# Refining a nanobody against L-2-amino-thiazoline-4-carboxylic acid hydrolase

The starting design is a 121-residue nanobody directed at L-2-amino-thiazoline-4-carboxylic acid hydrolase from a Cytophagales bacterium, or possibly one domain of it. All structures and outcomes here come from computer prediction, with nothing measured in a laboratory.

Target sequence: MKRLLNQEAIITLPLKFIAEFGRHPRLSVFTAWATRLTARLVYRLVRPQPAHTPQQLAEAWIQMMPARGLGFFTTPEITEKTAYAEIHVHCPLRDTGNVEACYRLMNYDRQLMDKTGGQLVVLESQANSGKPYCRLALRAKGEDISDLVPAHWHTSATV

Starting nanobody: QVQLVESGGGLVQAGGSLRLSCAASGFTGGISNAHWYRQAPGKEREWVAAIFSSGGTTHYADSVKGRFTISRDNAKNTVYLQMNSLKPEDTAVYYCNVLLNIGSSIYRMYWGQGTQVTVSA

Predicted starting complex, target first:
């Protein structure tokens, strides 16, 4: 009964399964192919409006997130150039340090934004940030992103 | 400057109805996406409903589908949650969460203070 009322578990259990593929670099071609194909299918089913502004990108992104767990996906701030988004689902990669696996799996979201007219940078990953959420930056395709520092450029190793 | 005021909570018998309101003021744009959440004592905060700015598309948690309706009045900068066929399990503090256009093309997310809903058997 309690497990059926846990909105997070509906999302977390499938993510645990998918994360096994993302953890293996030798499966990187399969992971890239699978995420690209899935993004293509979701984009065609949702059919979001083409996006040209940060607020349009944020709207498109959240409309393509799983509706049953929609409360775990937020867009806390939008500026002139950037929409910020957050994923609050407990990630199976949390605190593992494996930010490279996060990068491979996030190809799904990057493909969704590319098809919509944008680009996505993961700024903070649960894998190595110590935070209970992921933070994303969304910008229109062609906008400069040199000021954004992707999470996978940082390792979890200290010293 | 920006104020977000929830109202409409109270005590109601099972099977009854309540309408929650979330009124926003102190900004120059409008309400973009809006959500309702709830939190019962000793439980995690639970998402209830969402209404999106584009097309007014609505989404509901399975536990409230068919009983609750989210709506908005853009002229009043207000989001509503109509709650029908209330059950004791709906007893919680209800929070609105809105993405507001606070000027030009800048948006920021705000939370309401919460309003208590108590459903007696």
């Amino acid at each position: 009964m309690k497990r059926l009322l846990n909105q997070e578990a509906i999302i977390t259990l499938p993510l645990k399964f998918i994360a096994e593929f993302g953890r293996h670099p030798r499966l990187s071609v399969f992971t890239a192919w699978a995420t690209r194909l899935t993004a293509r299918l979701v984009y065609r089913l949702v059919r979001p409006q083409p996006a040209h502004t940060p607020q349009q990108l944020a709207e498109a992104w959240i409309q393509m997130m799983p509706a049953r767990g929609l409360g775990f996906f937020t867009t806390p701030e939008i500026t002139e150039k950037t929409a910020y988004a957050e994923i609050h689902v407990h990630c199976p990669l949390r605190d593992t340090g494996n930010v490279e696996a996060c990068y491979r799996l996030m190809n799904y979201d990057r493909q969704l934004m590319d098809k919509t007219g944008g680009q996505l940078v993961v700024l903070e990953s649960q894998a190595n940030s110590g935070k209970p959420y992921c933070r994303l930056a969304l910008r229109a395709k062609g906008e400069d992103i040199s000021d954004l520092v992707p999470a996978h450029w940082h390792t979890s190793a200290t010293v | 400057q920006v104020q977000l005021v929830e109202s409409g909570g109270g005590l109601v018998q099972a099977g009854g109805s309540l309408r929650l309101s979330c009124a926003a003021s102190g900004f120059t744009g409008g309400i973009s996406n809006a959500h309702w959440y709830r939190q019962a004592p000793g439980k995690e905060r639970e998402w209830v409903a969402a209404i999106f700015s584009s097309g007014g598309t609505t989404h509901y948690a399975d536990s409230v589908k068919g009983r609750f309706t989210i709506s908005r009045d853009n002229a009043k900068n207000t989001v509503y949650l109509q709650m029908n066929s209330l059950k004791p399990e709906d007893t919680a503090v209800y929070y609105c969460n809105v993405l507001l256009n606070i000027g030009s093309s800048i948006y920021r997310m705000y939370w309401g203070q919460g309003t208590q809903v108590t459903v007696s058997a």

Residues are numbered sequentially along each chain, not by an antibody scheme.

The nanobody sits across a helix and the loops that follow it. Asn33 in CDR1 and Ser54 in CDR2 hydrogen-bond to the target's helical Glu59, while CDR2's Phe52 lies against target Ile62, Gln63 and Leu70. In CDR3, Tyr107 and Met109 form backbone hydrogen bonds with target Ile78 and Pro76, respectively.

The framework also takes part. Its Tyr37 and Trp47 meet target Gly71, Trp47 hydrogen-bonds through its backbone to target Gln7, and Asp62 forms a salt bridge with target Arg68. Framework Glu44 lies near the like-charged target Glu8.

Each mutant is made from, and compared with, the current lead, which at first is this design.

## Phenylalanine in place of Ser105

This mutant comes out far behind in the prediction. Ser105, in CDR3, only grazes target Ile78, Thr79 and Glu80, and with phenylalanine the nanobody cannot be placed reliably. A bulky ring may be hard to fit at this largely polar edge.

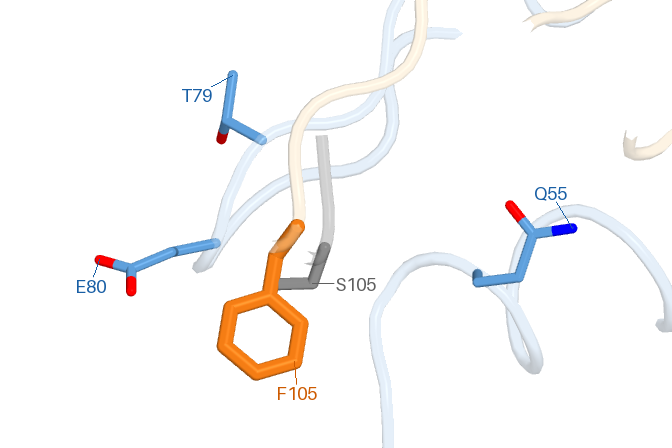
Phenylalanine (orange) in place of Ser105 (gray), with target Gln55, Thr79 and Glu80 (blue). Dashes in these pictures mark polar contacts in a single prediction; a bond that most other predictions lack is treated as absent in the text.

## Asparagine in place of Tyr107

The modelled interaction gets much weaker. Tyr107 rests against target Gln55 and Ile78, bridging the helix and the loop, whereas the mutant has no dependable position on the target. Asparagine can make the same backbone bond in principle, so the missing ring is the likelier cause.

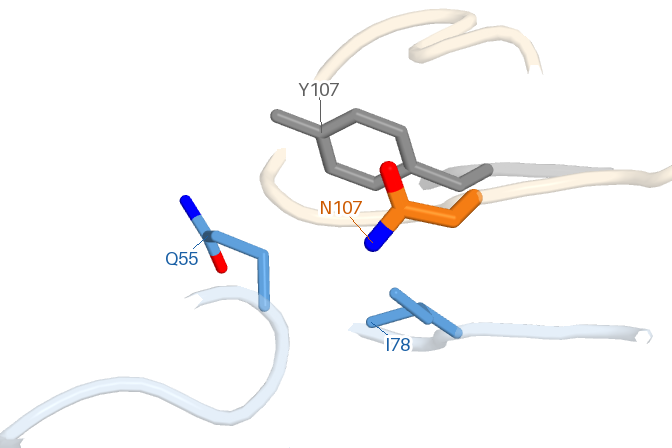
Asparagine in place of Tyr107, overlaid on the earlier design's pose, with target Gln55 and Ile78.

## Glycine in place of Asn33

The result is a large predicted loss. Glycine removes the side chain that hydrogen-bonds to target Glu59, and no trustworthy binding arrangement emerges. An empty space beside the helix, or a floppier CDR1, could be responsible.

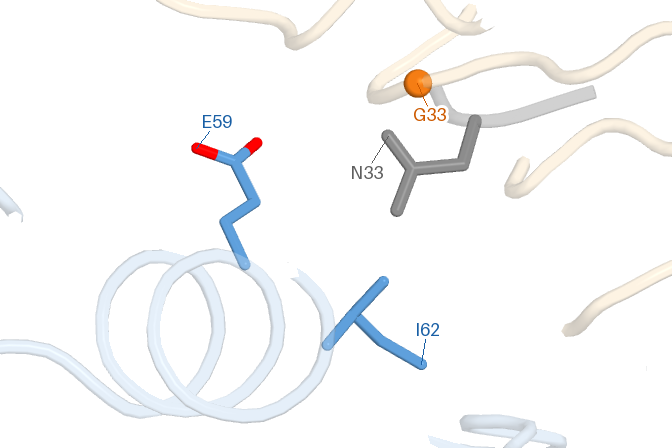
Glycine in place of Asn33, with target Glu59 and Ile62.

## Tryptophan in place of Ser105

Tryptophan falls far behind the current lead in the prediction. Serine's light touch on target Ile78, Thr79 and Glu80 gives way to an uncertain placement of the whole nanobody. As with phenylalanine, this suggests that large aromatics suit the spot poorly.

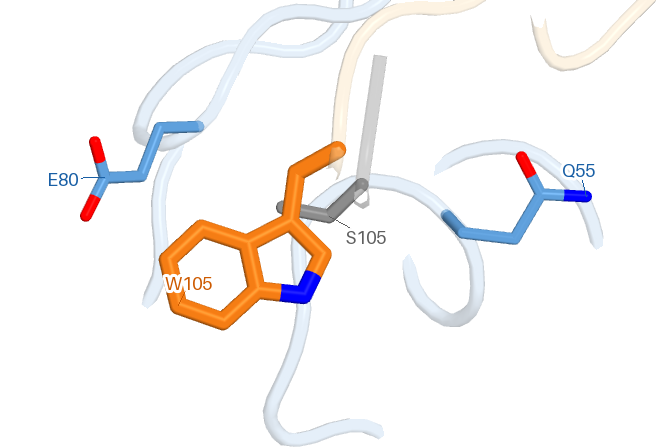
Tryptophan in place of Ser105, with target Gln55 and Glu80.

## Threonine in place of Leu99

Here the modelled interaction gets weaker. Leu99, in CDR3, brushes target Thr75, Pro76 and Ile78, but threonine reaches only Thr75. The nanobody's Ser54 also stops resting against target Glu59. Leucine's contacts are faint, so its nonpolar bulk may serve mainly to support CDR3.

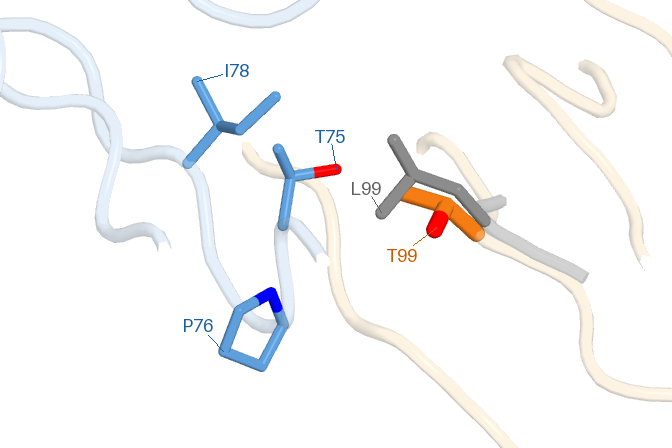
Threonine in place of Leu99, with target Thr75, Pro76 and Ile78.

## Glutamine in place of Asn101

This mutant comes out ahead in the prediction. Neither side chain at this CDR3 position keeps a consistent contact with the target. Nearby, however, the nanobody's Ser105 settles against target Glu80 and its Ile106 against target Thr79, although Ser54 loses its close fit with target Glu59.

Glutamine offers the same amide on a longer stem, which may let the loop sit more favorably. The mutant becomes the current lead.

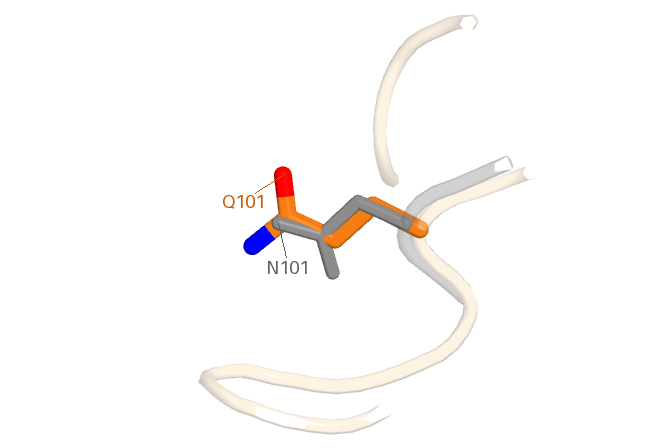
Glutamine in place of Asn101, with no target residue near enough to show.

## Glutamate in place of Met109

A large predicted loss follows. Glutamate keeps methionine's backbone bond and contact with target Pro76 but no longer meets target Thr74. Farther away, the framework loses Trp47's bond to target Gln7 and Asp62's salt bridge with target Arg68. A charge probably fits this uncharged patch badly and may shift the whole nanobody.

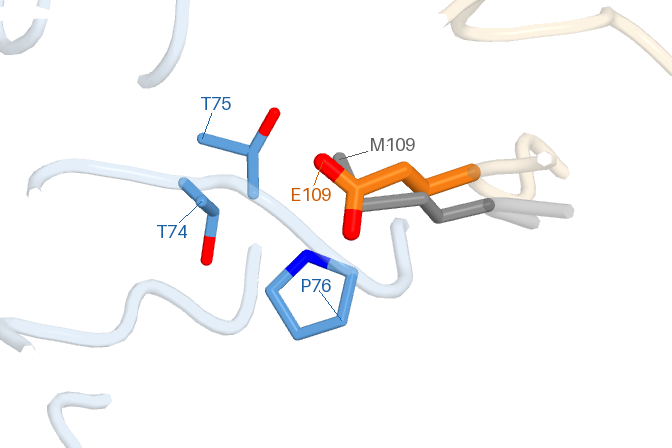
Glutamate in place of Met109, with target Thr74, Thr75 and Pro76.

## Aspartate in place of Tyr107

Aspartate leaves the design far behind in the prediction. Where tyrosine spans target Gln55 and Ile78, this mutant finds no reliable seat. The short, charged side chain seems a poor cover for isoleucine, and the target's nearby Glu77 and Glu80 could repel it.

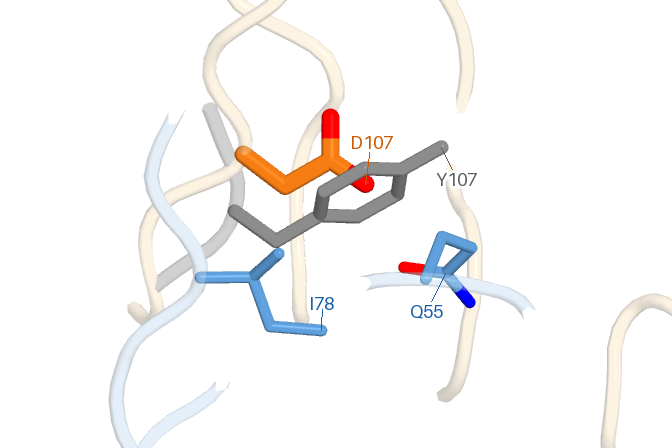
Aspartate in place of Tyr107, with target Gln55 and Ile78.

## Leucine in place of Tyr107

With leucine, the modelled interaction gets much weaker. It still meets target Gln55 and Ile78 and keeps the backbone bond to Ile78, though the neighboring Ile106 comes away from target Thr79. These contacts hardly explain so large a drop. Tyrosine's broad ring or its hydroxyl may supply something that greasiness alone does not.

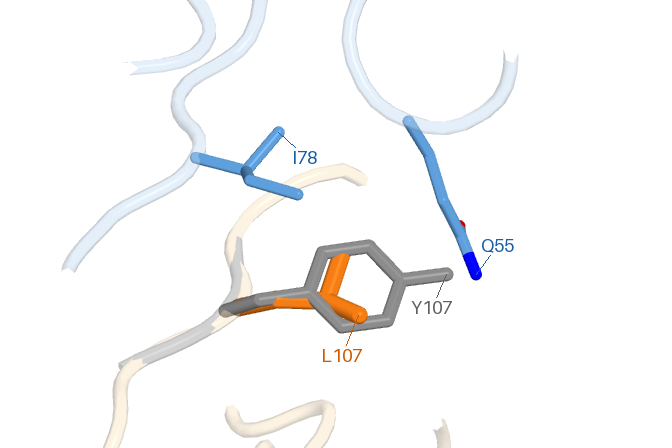
Leucine in place of Tyr107, with target Gln55 and Ile78.

## Serine in place of Leu99

The predicted loss is large. Serine gives up leucine's faint contacts with target Thr75, Pro76 and Ile78, and the nanobody's Ile106 leaves target Thr79. Its Ser32 gains a hydrogen bond to target Gln55 and its Met109 meets target Thr75, but these do not compensate. As with threonine, a small polar residue may leave CDR3 poorly supported.

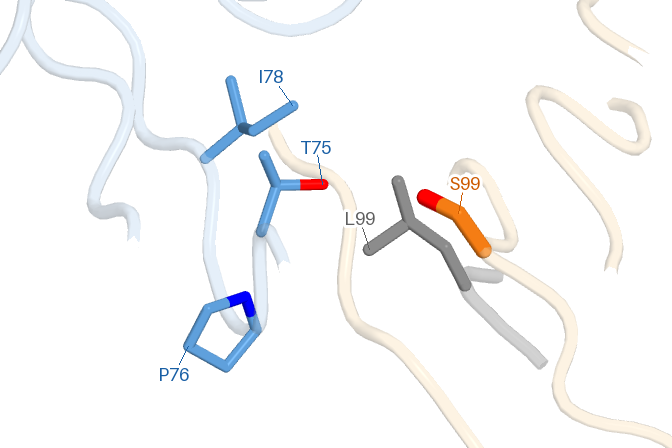
Serine in place of Leu99, with target Thr75, Pro76 and Ile78.

## Proline in place of Leu99

Proline comes out well behind in the prediction, a large loss. Leucine's position beside target Thr75, Pro76 and Ile78 has no clear counterpart, because the mutant's docking is uncertain. Proline lacks leucine's reach and a backbone amide hydrogen, so it may distort the base of CDR3.

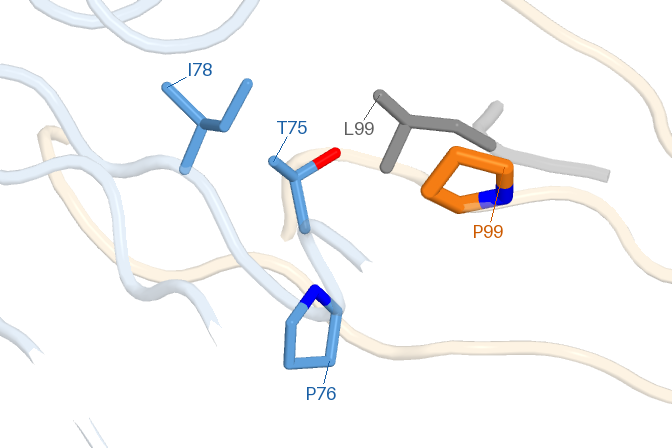
Proline in place of Leu99, overlaid on the earlier design's pose, with target Thr75, Pro76 and Ile78.

## Leucine in place of Asn33

This replacement brings a predicted gain. In the current lead, Asn33 no longer holds its original bond to target Glu59 or any other steady contact. Leucine instead nestles against target Ile62. Around it, the nanobody's Ser32 hydrogen-bonds to target Gln55, while Phe52 and the backbone of Ser53 engage target Glu59.

Together with the glycine result, this suggests that filling the space matters more than supplying a polar group. The mutant, carrying Leu33 and Gln101, becomes the current lead.

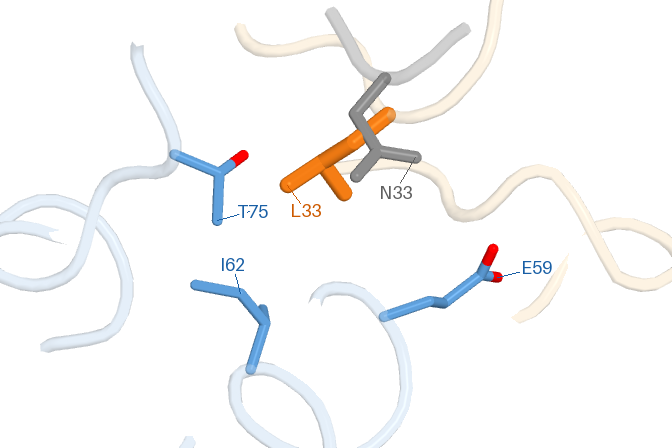
Leucine in place of Asn33, with target Glu59, Ile62 and Thr75.

## Leucine in place of Tyr107, alongside Leu33

The modelled interaction gets weaker, though less sharply than with this replacement before. Leucine again preserves the contacts with target Gln55 and Ile78, but this time the nanobody's Ser53 loses its backbone bond to target Glu59. Falling short in both backgrounds strengthens the inference that tyrosine's shape matters.

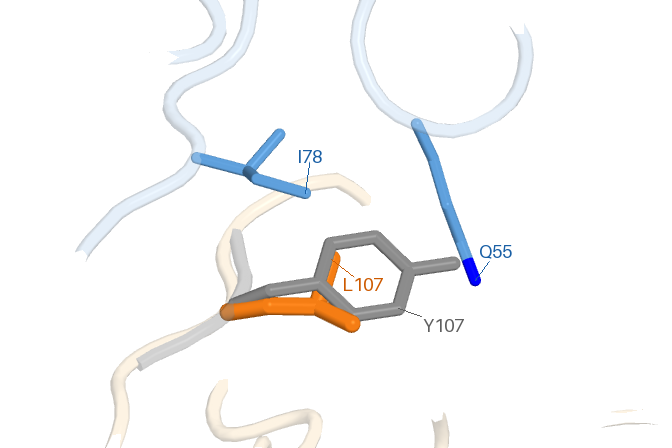
Leucine in place of Tyr107, with target Gln55 and Ile78.

## Asparagine in place of Ser105

The prediction is essentially level. Asparagine rests against target Glu80 just as serine does, although the adjacent Ile106 loses touch with target Thr79. A modest polar side chain appears tolerable where the aromatics were not. With no advantage to the change, Ser105 stays.

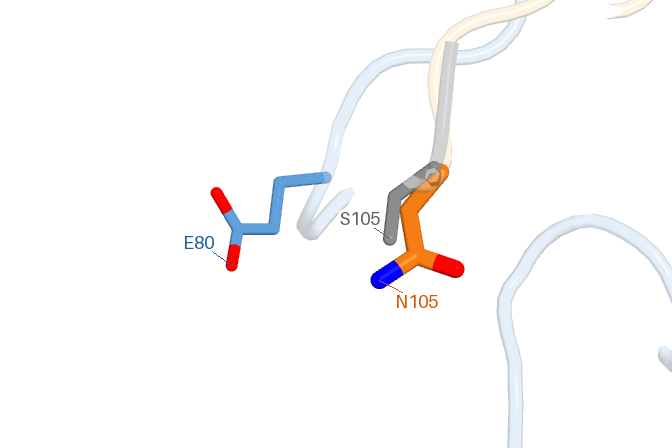
Asparagine in place of Ser105, with target Glu80.

## Isoleucine in place of Ala50

Isoleucine comes out ahead in the prediction. Ala50, in CDR2, scarcely reaches target Leu70, whereas the longer, branched side chain fits against it. The nanobody's Leu33 meanwhile trades its contact with target Ile62 for one with target Glu59. Isoleucine probably fills a gap beside a hydrophobic residue, and it is carried forward.

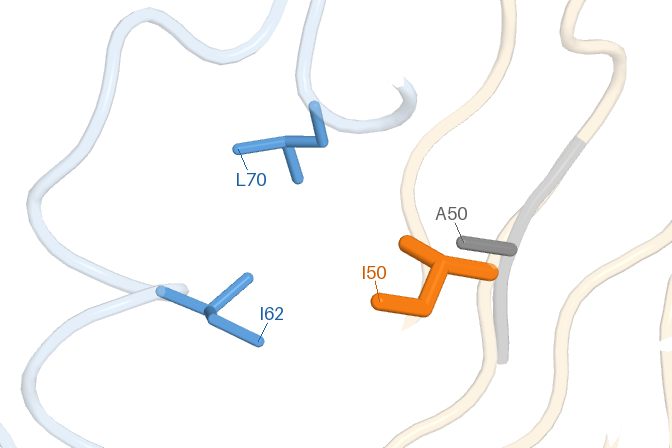
Isoleucine in place of Ala50, with target Ile62 and Leu70.

## The resulting design

The best design overall combines Leu33, Ile50 and Gln101. It comes out far ahead of the starting nanobody in the prediction, and its interface is modelled with confidence.

Final nanobody: QVQLVESGGGLVQAGGSLRLSCAASGFTGGISLAHWYRQAPGKEREWVAIIFSSGGTTHYADSVKGRFTISRDNAKNTVYLQMNSLKPEDTAVYYCNVLLQIGSSIYRMYWGQGTQVTVSA

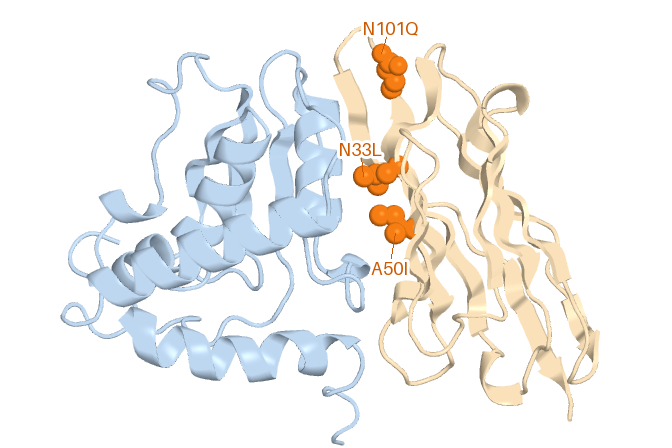
The whole final complex, with the target pale blue, the nanobody pale orange and side chains that differ from the start as orange spheres.

## What this target wants from a binder

The predictions favor nonpolar cover for target Leu70, supplied by the nanobody's Trp47, Ile50, Phe52 and His59. Along the target helix, they favor leucine at binder position 33, with Ser32 and Ser53 providing hydrogen bonds to target Glu59. Framework Tyr37 and Asp62 hold target Gly71 and Arg68, though neither was varied.

In CDR3, the favored arrangement keeps Tyr107 and Met109 bonded to the target loop's backbone, with Arg108 between them forming a salt bridge to target Glu77. Position 107 does best with tyrosine, 109 with uncharged methionine and 105 with something small and polar. Leu99 and Gln101 appear to help despite little or no direct contact.

The predictions disfavor glycine at 33, small polar residues or proline at 99, large aromatics at 105, smaller substitutes for Tyr107, and negative charge at 107 or 109.